User: The target is a helix-hairpin-helix domain-containing protein from unclassified Gammaproteobacteria.
Target sequence: MYINKTIATLLLTCLFIGNVNAQSILNANTASETELSSIPGFNEAAIELILENRPFNTVGELNNQLSTLMSSNELEDVYGYVFVPLKLNSASDDDIQLIPGVGSRMAHEFEEYRPYTSMNQFRREIGKYVDEDEVARYEMYVILE
Starting antibody Fv, each chain numbered sequentially: VH: EVQLVQSGAEVKKPGASVKVSCKASGYTSTSYSMYWVRQAPGQGLEWIGEINTAVFRTNFNEKFKSRATLTVDTSTSTAYLELSSLRSEDTAVYYCARPDDTDYWGQGTLVTVSS VL: DIQMTQSPSSLSASVGDRVTITCKASQNVYSNLAWFQQKPGKAPKGLIRSATTLESGVPSRFSGSGSGTDFTLTISSLQPEDFATYYCQQFRNGSETFGQGTKVEIK

The predicted pose of the binder on its target:
């Protein structure tokens, strides 16, 4: 049965195979080799680098290693699929900016509202600057610590 | 104290290029973004673009994208704007600034483009 | 591109007057808005960040309000040193534009 020509929403895929838009970002410290192999543009050398050098204490450590193999533009694409979770209350300014699409102004807003005591606080304060979809996207990169 | 110190005034002919420098000092962080803004005589402020030093990414006002180049020399803490194919309407004071610390602007660099 | 329109383009006021300058964005910029003061021959100086937050060292007679598309800078009691041109700037998603400026002249 055709989903109508206006393209049945991606929500139809949620009914049968789950919500594609709900994919989590892989944790570089825990992802399986199979999961890492699924990352577009990730070659075998990058996968081996992760497997041989983890655990990474910060995403900055991951970035330092992967930068030997990939450009910053390529890494921004890769960080749409794999990351090291950011500690909201202690991550460095540089590490916050490794989140795809986050520049120095947004990194300042992440830091301005410290200390965070709940994810509701994060959503409220960051939601002053970006829409709900973007806040939800940022939540995939961070942990409350 | 934080300072942004820019290179001196330039006089250029149409079709030439100019490279303006902006040296940062007094910062304790090695990561920053640098804005470039210009102001033609008697006119308002116009954003040219930004370079992000954490990921070395640039964003440009589309008006300048084909003619502007932004770079940073991290060993000297110096940012550069190069603007090519100059025209008389590029005559302006060019400023560097840090967007997250709005009190820190360079003193400005006058670029005069005259035939 | 997000366009920023300031009103008025200029105004004259007396010391002690309440001055209101408005800035309208062509699209929702949330609270990604700053206000700047510029005196002749000087670089701009930040007044308000994040639409409502007063920069350090800025007198409390300055205040910012609004979110989304409509923003206001208020000077509650104009002082002689407030003679300047004022600019708003949006910075949503790394795209930046300034308003055309509002010149405030003291009578």
């Amino acid at each position: 049965m055709y989903i109508n020509k206006t393209i049945a929403t991606l929500l139809l895929t949620c009914l049968f195979i789950g919500n594609v838009n709900a994919q989590s970002i892989l944790n570089a410290n825990t992802a399986s080799e199979t999961e890492l192999s699924s990352i577009p543009g990730f070659n075998e050398a990058a996968i081996e680098l992760i497997l041989e050098n983890r655990p990474f204490n910060t995403v900055g450590e991951l970035n330092n290693q992967l930068s030997t193999l990939m450009s910053s533009n390529e890494l921004e694409d890769v960080y749409g699929y794999v990351f090291v979770p950011l500690k909201l209350n202690s991550a460095s300014d540089d590490d916050i900016q490794l989140i795809p699409g986050v520049g120095s102004r947004m990194a300042h807003e992440f830091e301005e509202y410290r200390p965070y005591t709940s994810m509701n606080q994060f959503r409220r304060e960051i939601g002053k600057y970006v829409d709900e979809d973007e806040v939800a996207r940022y939540e995939m990169y961070v942990i409350l610590e | 104290e934080v300072q942004l110190v820019q290179s001196g005034a330039e006089v250029k002919k149409p079709g030439a290029s100019v490279k303006v420098s902006c040296k940062a000092s007094g910062y304790t962080s090695t990561s920053y973004s640098m804005y470039w803004v210009r102001q033609a005589p008697g006119q308002g402020l116009e954003w040219i673009g930004e370079i992000n030093t954490a990921v070395f990414r640039t964003n440009f006002n589309e008006k300048f994208k084909s003619r502007a180049t932004l770079t940073v020399d991290t060993s000297t803490s110096t940012a550069y704007l190069e603007l090519s194919s100059l025209r008389s309407e590029d005559t302006a004071v060019y400023y560097c600034a840090r967007p997250d610390d709005t009190d820190y602007w360079g003193q400005g660099t006058l670029v005069t483009v005259s035939s | 591109d997000i366009q920023m329109t300031q009103s008025p383009s200029s105004l004259s006021a007396s010391v002690g007057d309440r001055v209101t300058i408005t800035c309208k964005a062509s699209q929702n910029v949330y609270s990604n808005l700053a206000w700047f003061q510029q005196k002749p021959g000087k670089a701009p100086k930040g007044l308000i960040r994040s639409a409502t937050t007063l920069e350090s060292g800025v007198p409390s007679r300055f205040s910012g309000s609004g979110s989304g598309t409509d923003f206001t800078l208020t000077i509650s009691s104009l002082q002689p040193e407030d003679f300047a041109t004022y600019y708003c700037q949006q910075f949503r998603n790394g795209s930046e534009t300034f308003g055309q400026g509002t010149k405030v002249e003291i009578k």

Model: All structures and binding effects here are model predictions, not experimental findings.

User: What does VH E50Q + VH A54Q + VL S31L do?

Model: Computed binding is about unchanged, so the start remains the incumbent. In CDR-H2, VH Q50 loses a faint contact with target S104, while VH Q54 hydrogen-bonds to the target D94 backbone and meets L98. In CDR-L1, VL L31 adds packing against target K128. These gains bring no net benefit.

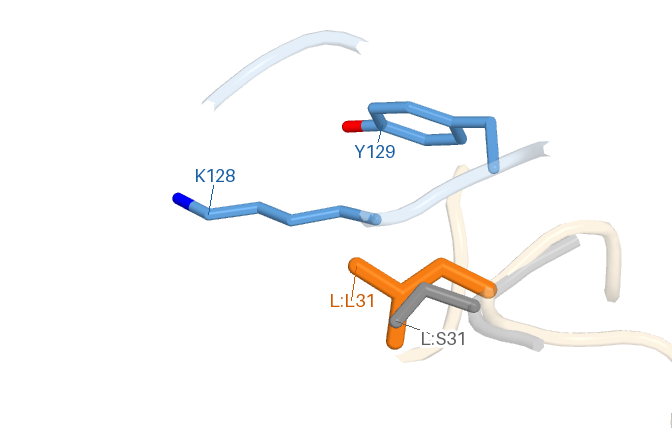
VL S31L beside target K128 and Y129, with old side chains gray, new ones orange and target residues blue. Dashes in these pictures mark polar contacts in a single prediction; some don't hold up in repeat predictions, and the text doesn't count them.

User: And VH A54G + VL S31L + VL F91Y?

Model: The modelled interface improves, making this the incumbent. VH G54 only grazes the target, but nearby VH V55 gains contact with target D94, and VH R57 with L98. Glycine may let the loop settle closer. VL L31 keeps target Y129 but loses the backbone bond to K128, and VL Y91 in CDR-L3 lies against target R105 as phenylalanine did. No mutation can be credited alone.

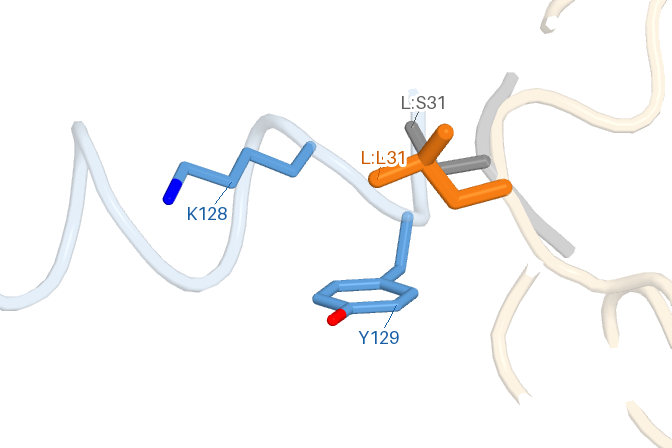
VL S31L with target K128 and Y129.

User: What about VL N32G + VL R49N?

Model: Computed binding goes down sharply. VL N32 lay against target Y129 and hydrogen-bonded to its backbone, whereas glycine hardly reaches it. The framework residue VL R49 loses its hydrogen bond to target H108 on becoming asparagine. Both side chains are probably now too short.

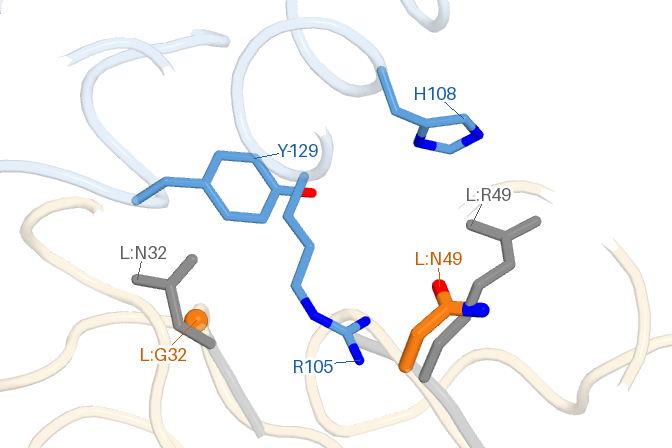
VL R49N + VL N32G with target R105, H108 and Y129.

User: How does VH N52T + VH V55I + VL Y30D fare?

Model: It is predicted to be very harmful. VL Y30 covered target K128 through D131; aspartate covers only Y129 and V130 and probably repels D131. VH T52 keeps asparagine's hydrogen bond to target Q97 but not to D94. VH I55 meets the same residues as valine.

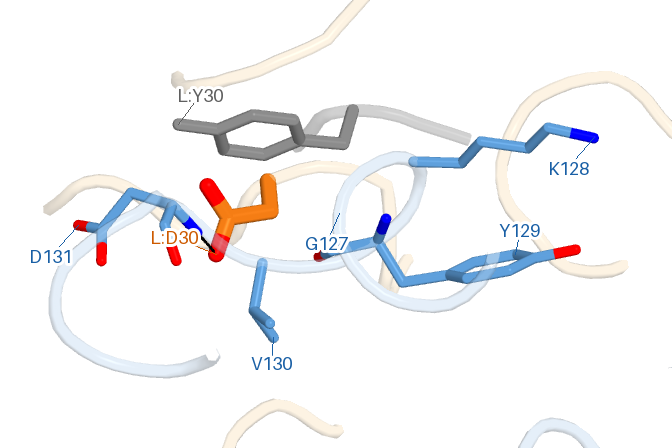
VL Y30D with target G127 through D131.

User: What happens with VL Y30R + VL L31I?

Model: The modelled interface deteriorates. VL R30 retains tyrosine's partners and adds hydrogen bonds to the backbone of target G127 and V130, while VL I31 touches K128 as well as Y129. The contacts do not explain the decline.

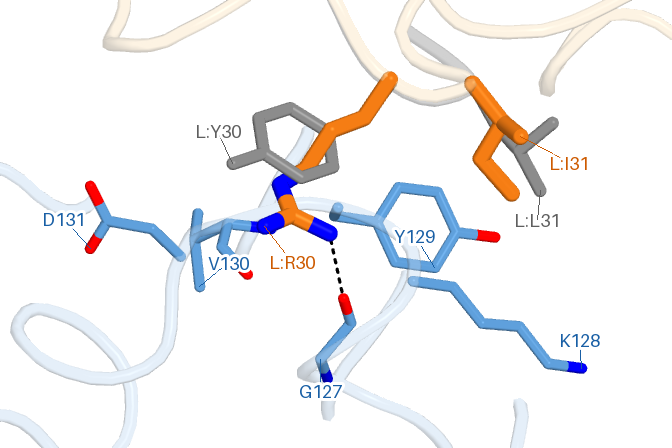
VL Y30R + VL L31I with target G127 through D131.

User: And VH S31L + VL Y30H + VL Y91W?

Model: Computed binding goes down a long way. Leucine at VH 31, in CDR-H1, cannot make serine's hydrogen bond to target D94. VL H30 bonds to target D131 but loses K128, and VL W91 still meets R105. Lost polar pairing and reduced coverage may both contribute.

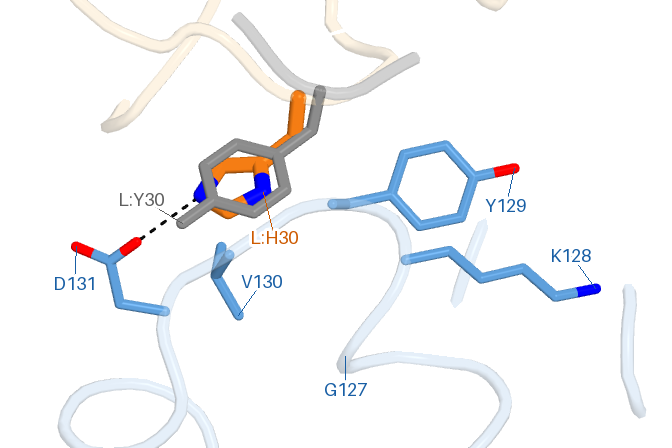
VL Y30H with target G127 through D131.

User: What does VH V55I + VH R57K + VL G94N give?

Model: The set is predicted to be helpful and becomes the incumbent. The larger VH I55 adds target Q97 to its contacts with D94 and L98. VH K57 keeps the salt bridge to target E76 and the bond to the Q97 backbone, trading L98 for the backbone of I99 and V102. VL N94 hydrogen-bonds to the backbone of target G101 and G103, where glycine had no lasting contact. This target loop's exposed backbone seems to suit polar side chains.

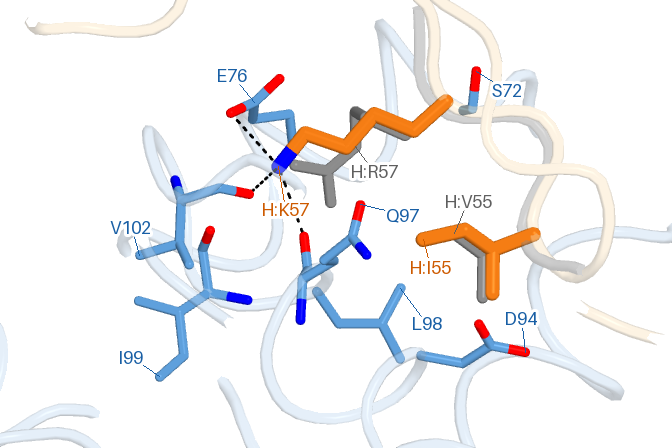
VH R57K + VH V55I with target residues including E76, Q97, I99 and V102.

User: What about VL R92Y + VL N93L?

Model: Computed binding goes up, and both mutations join the incumbent. In CDR-L3, VL R92 only brushed target D131 and VL N93 had no stable partner. Now tyrosine rests against target V130 and leucine against E134, plausibly burying more nonpolar surface.

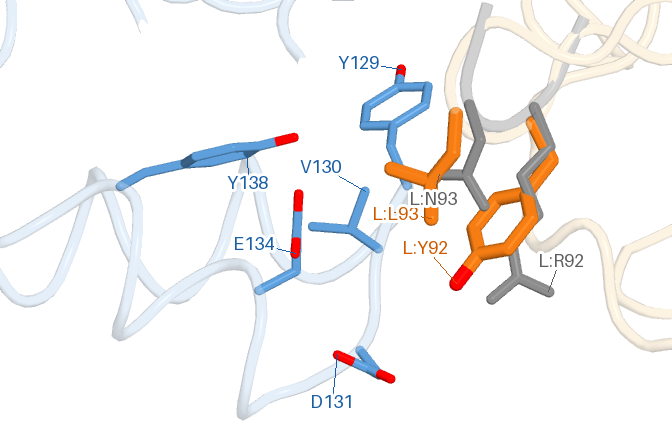
VL R92Y + VL N93L with target Y129, V130, D131, E134 and Y138.

User: And VL Y30K + VL T52D?

Model: The pair is predicted to be harmless but no better, so the incumbent stays. VL K30 covers target K128 through V130 and bonds to the backbone of G127 and V130, perhaps offsetting its lost D131 contact and VL Y92's loss of V130. VL 52, in CDR-L2, stays clear of the target either way.

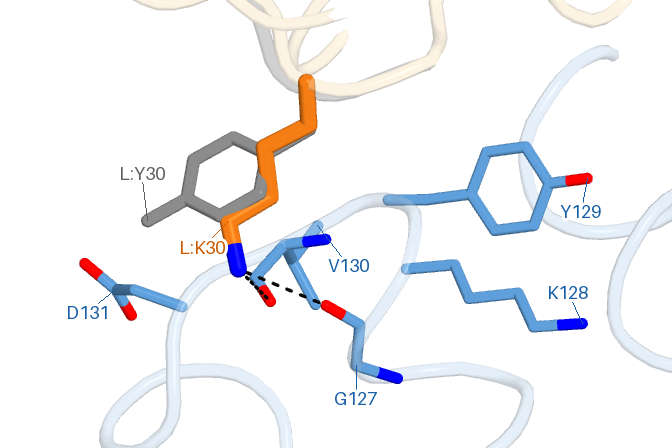
VL Y30K with target G127 through D131.

User: How about VH N52Y + VL Y30E + VL N32D?

Model: The modelled interface deteriorates severely. VH Y52 exchanges hydrogen bonds to target D94 and Q97 for packing against Q97 and G103. VL E30 loses target K128 and D131, and VL D32 loses the Y129 backbone bond, possibly because aspartate lacks asparagine's donor group. The added negative charge near target D131 may also cost.

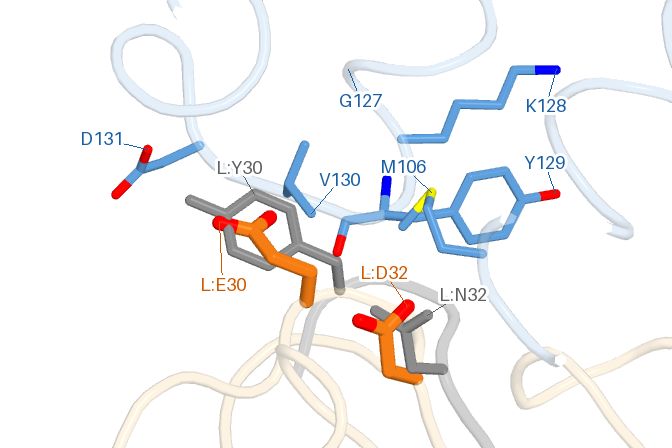
VL Y30E + VL N32D with target M106 and G127 through D131.

User: What does VL L31P + VL L93F do?

Model: Computed binding goes down. In the incumbent, VL L31 leans against target K128 and again shares a backbone hydrogen bond with it. Proline, which has no amide hydrogen and restricts the loop, keeps only Y129. VL F93 adds target V130 to E134, apparently without compensating.

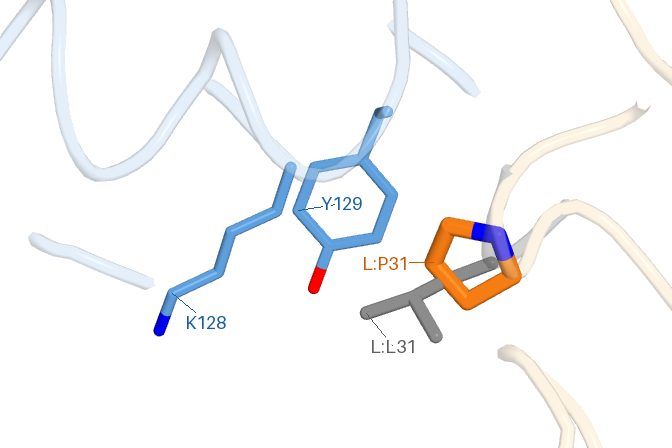
VL L31P with target K128 and Y129.

User: And VL Y91F + VL Y92L + VL L93D?

Model: This trial is predicted to be harmful. VL F91 still meets target R105, but VL L92 gives up V130 and only skims Y129. VL D93 replaces leucine's packing with a negative charge beside target E134, a likely repulsion.

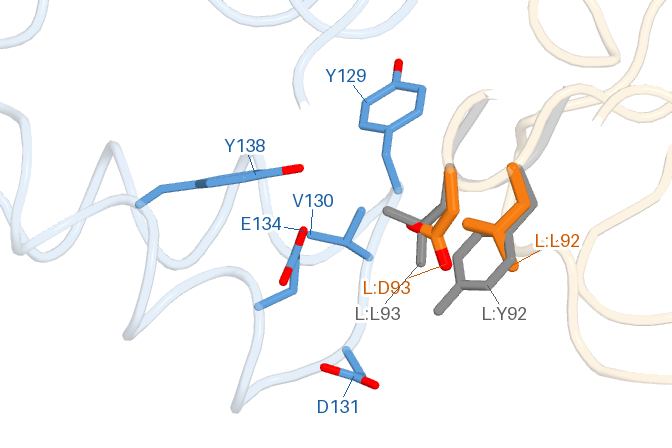
VL L93D + VL Y92L with target Y129, V130, D131, E134 and Y138.

User: What about VL S50F + VL Y91H?

Model: The modelled interface deteriorates. In CDR-L2, VL F50 touches target R105, E109 and Y129 but forfeits serine's hydrogen bond to E109. VL H91 stays against R105. Bonds from VL L31 to target K128 and VL R49 to H108 also vanish, suggesting that the bulky ring displaces its neighbours.

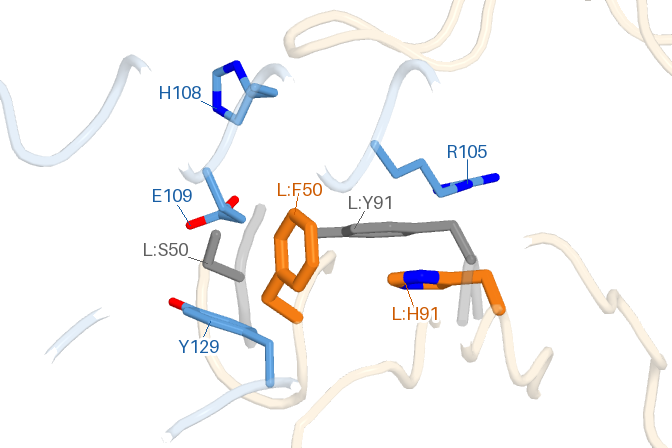
VL S50F + VL Y91H with target R105, H108, E109 and Y129.

User: How does VL N94G + VL S95P fare?

Model: Computed binding goes down steeply. Glycine removes the hydrogen bonds to target G101 and G103, while VL 95 makes no lasting contact as serine or proline. VL L93 also loses target E134, and VL E96 its salt bridge to R105, so CDR-L3 may be reshaped.

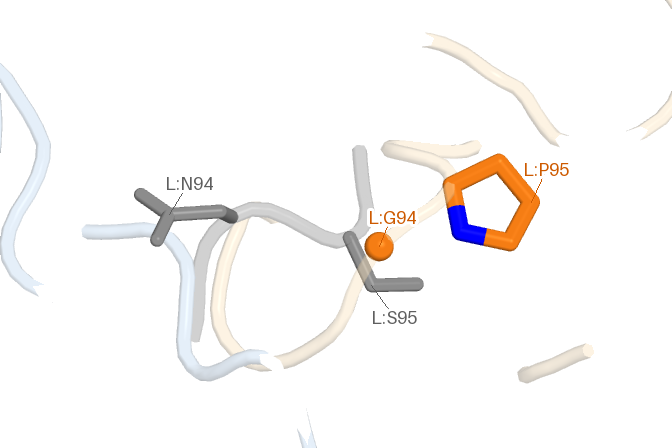
VL N94G + VL S95P, with the old binder overlaid on the new pose and no target residue near enough to draw.

User: Which design is best overall?

Model: The incumbent, carrying VH A54G + VH V55I + VH R57K + VL S31L + VL F91Y + VL R92Y + VL N93L + VL G94N. Its predicted binding is far better than the start's, and its interface is confidently modelled.
Final sequence: VH: EVQLVQSGAEVKKPGASVKVSCKASGYTSTSYSMYWVRQAPGQGLEWIGEINTGIFKTNFNEKFKSRATLTVDTSTSTAYLELSSLRSEDTAVYYCARPDDTDYWGQGTLVTVSS VL: DIQMTQSPSSLSASVGDRVTITCKASQNVYLNLAWFQQKPGKAPKGLIRSATTLESGVPSRFSGSGSGTDFTLTISSLQPEDFATYYCQQYYLNSETFGQGTKVEIK

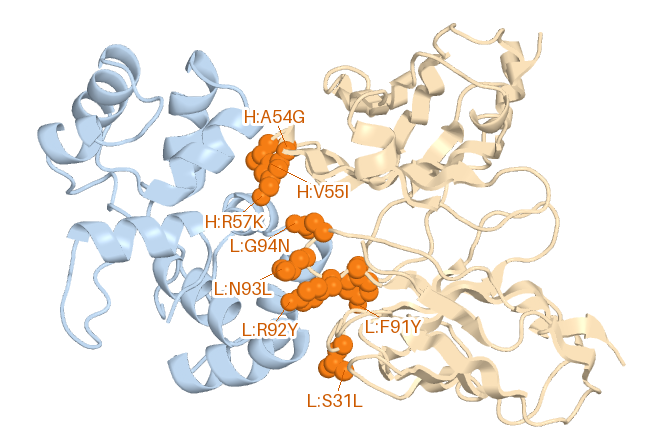
The whole final complex, with the target pale blue, the binder pale orange and side chains differing from the start as orange spheres.

User: What does this target want from a binder?

Model: Mutations came in groups, so individual preferences are inferences. On VH, the predictions favor serine at 31 and asparagine at 52 for hydrogen bonds to target D94 and Q97, glycine at 54, an aliphatic side chain at 55 against L98, and lysine at 57 between E76 and the loop backbone. Target R105 is held by VH Y35, VL Y91 and the negative VL E96.

On VL, they favor a side chain at 30 that spans target K128 to V130: tyrosine, with lysine apparently tolerated, although the arginine variant falls behind. Leucine at 31 and asparagine at 32 secure that same stretch. Arginine at 49 reaches target H108 and E112, and a small donor at 50 suits E109. Tyrosine at 92 and leucine at 93 cover target V130 and E134, while asparagine at 94 pairs with the G101 and G103 backbone.

The predictions argue against acidic residues facing target D131 or E134, proline at VL 31 or 95, and trading established hydrogen bonds for bulk or empty space.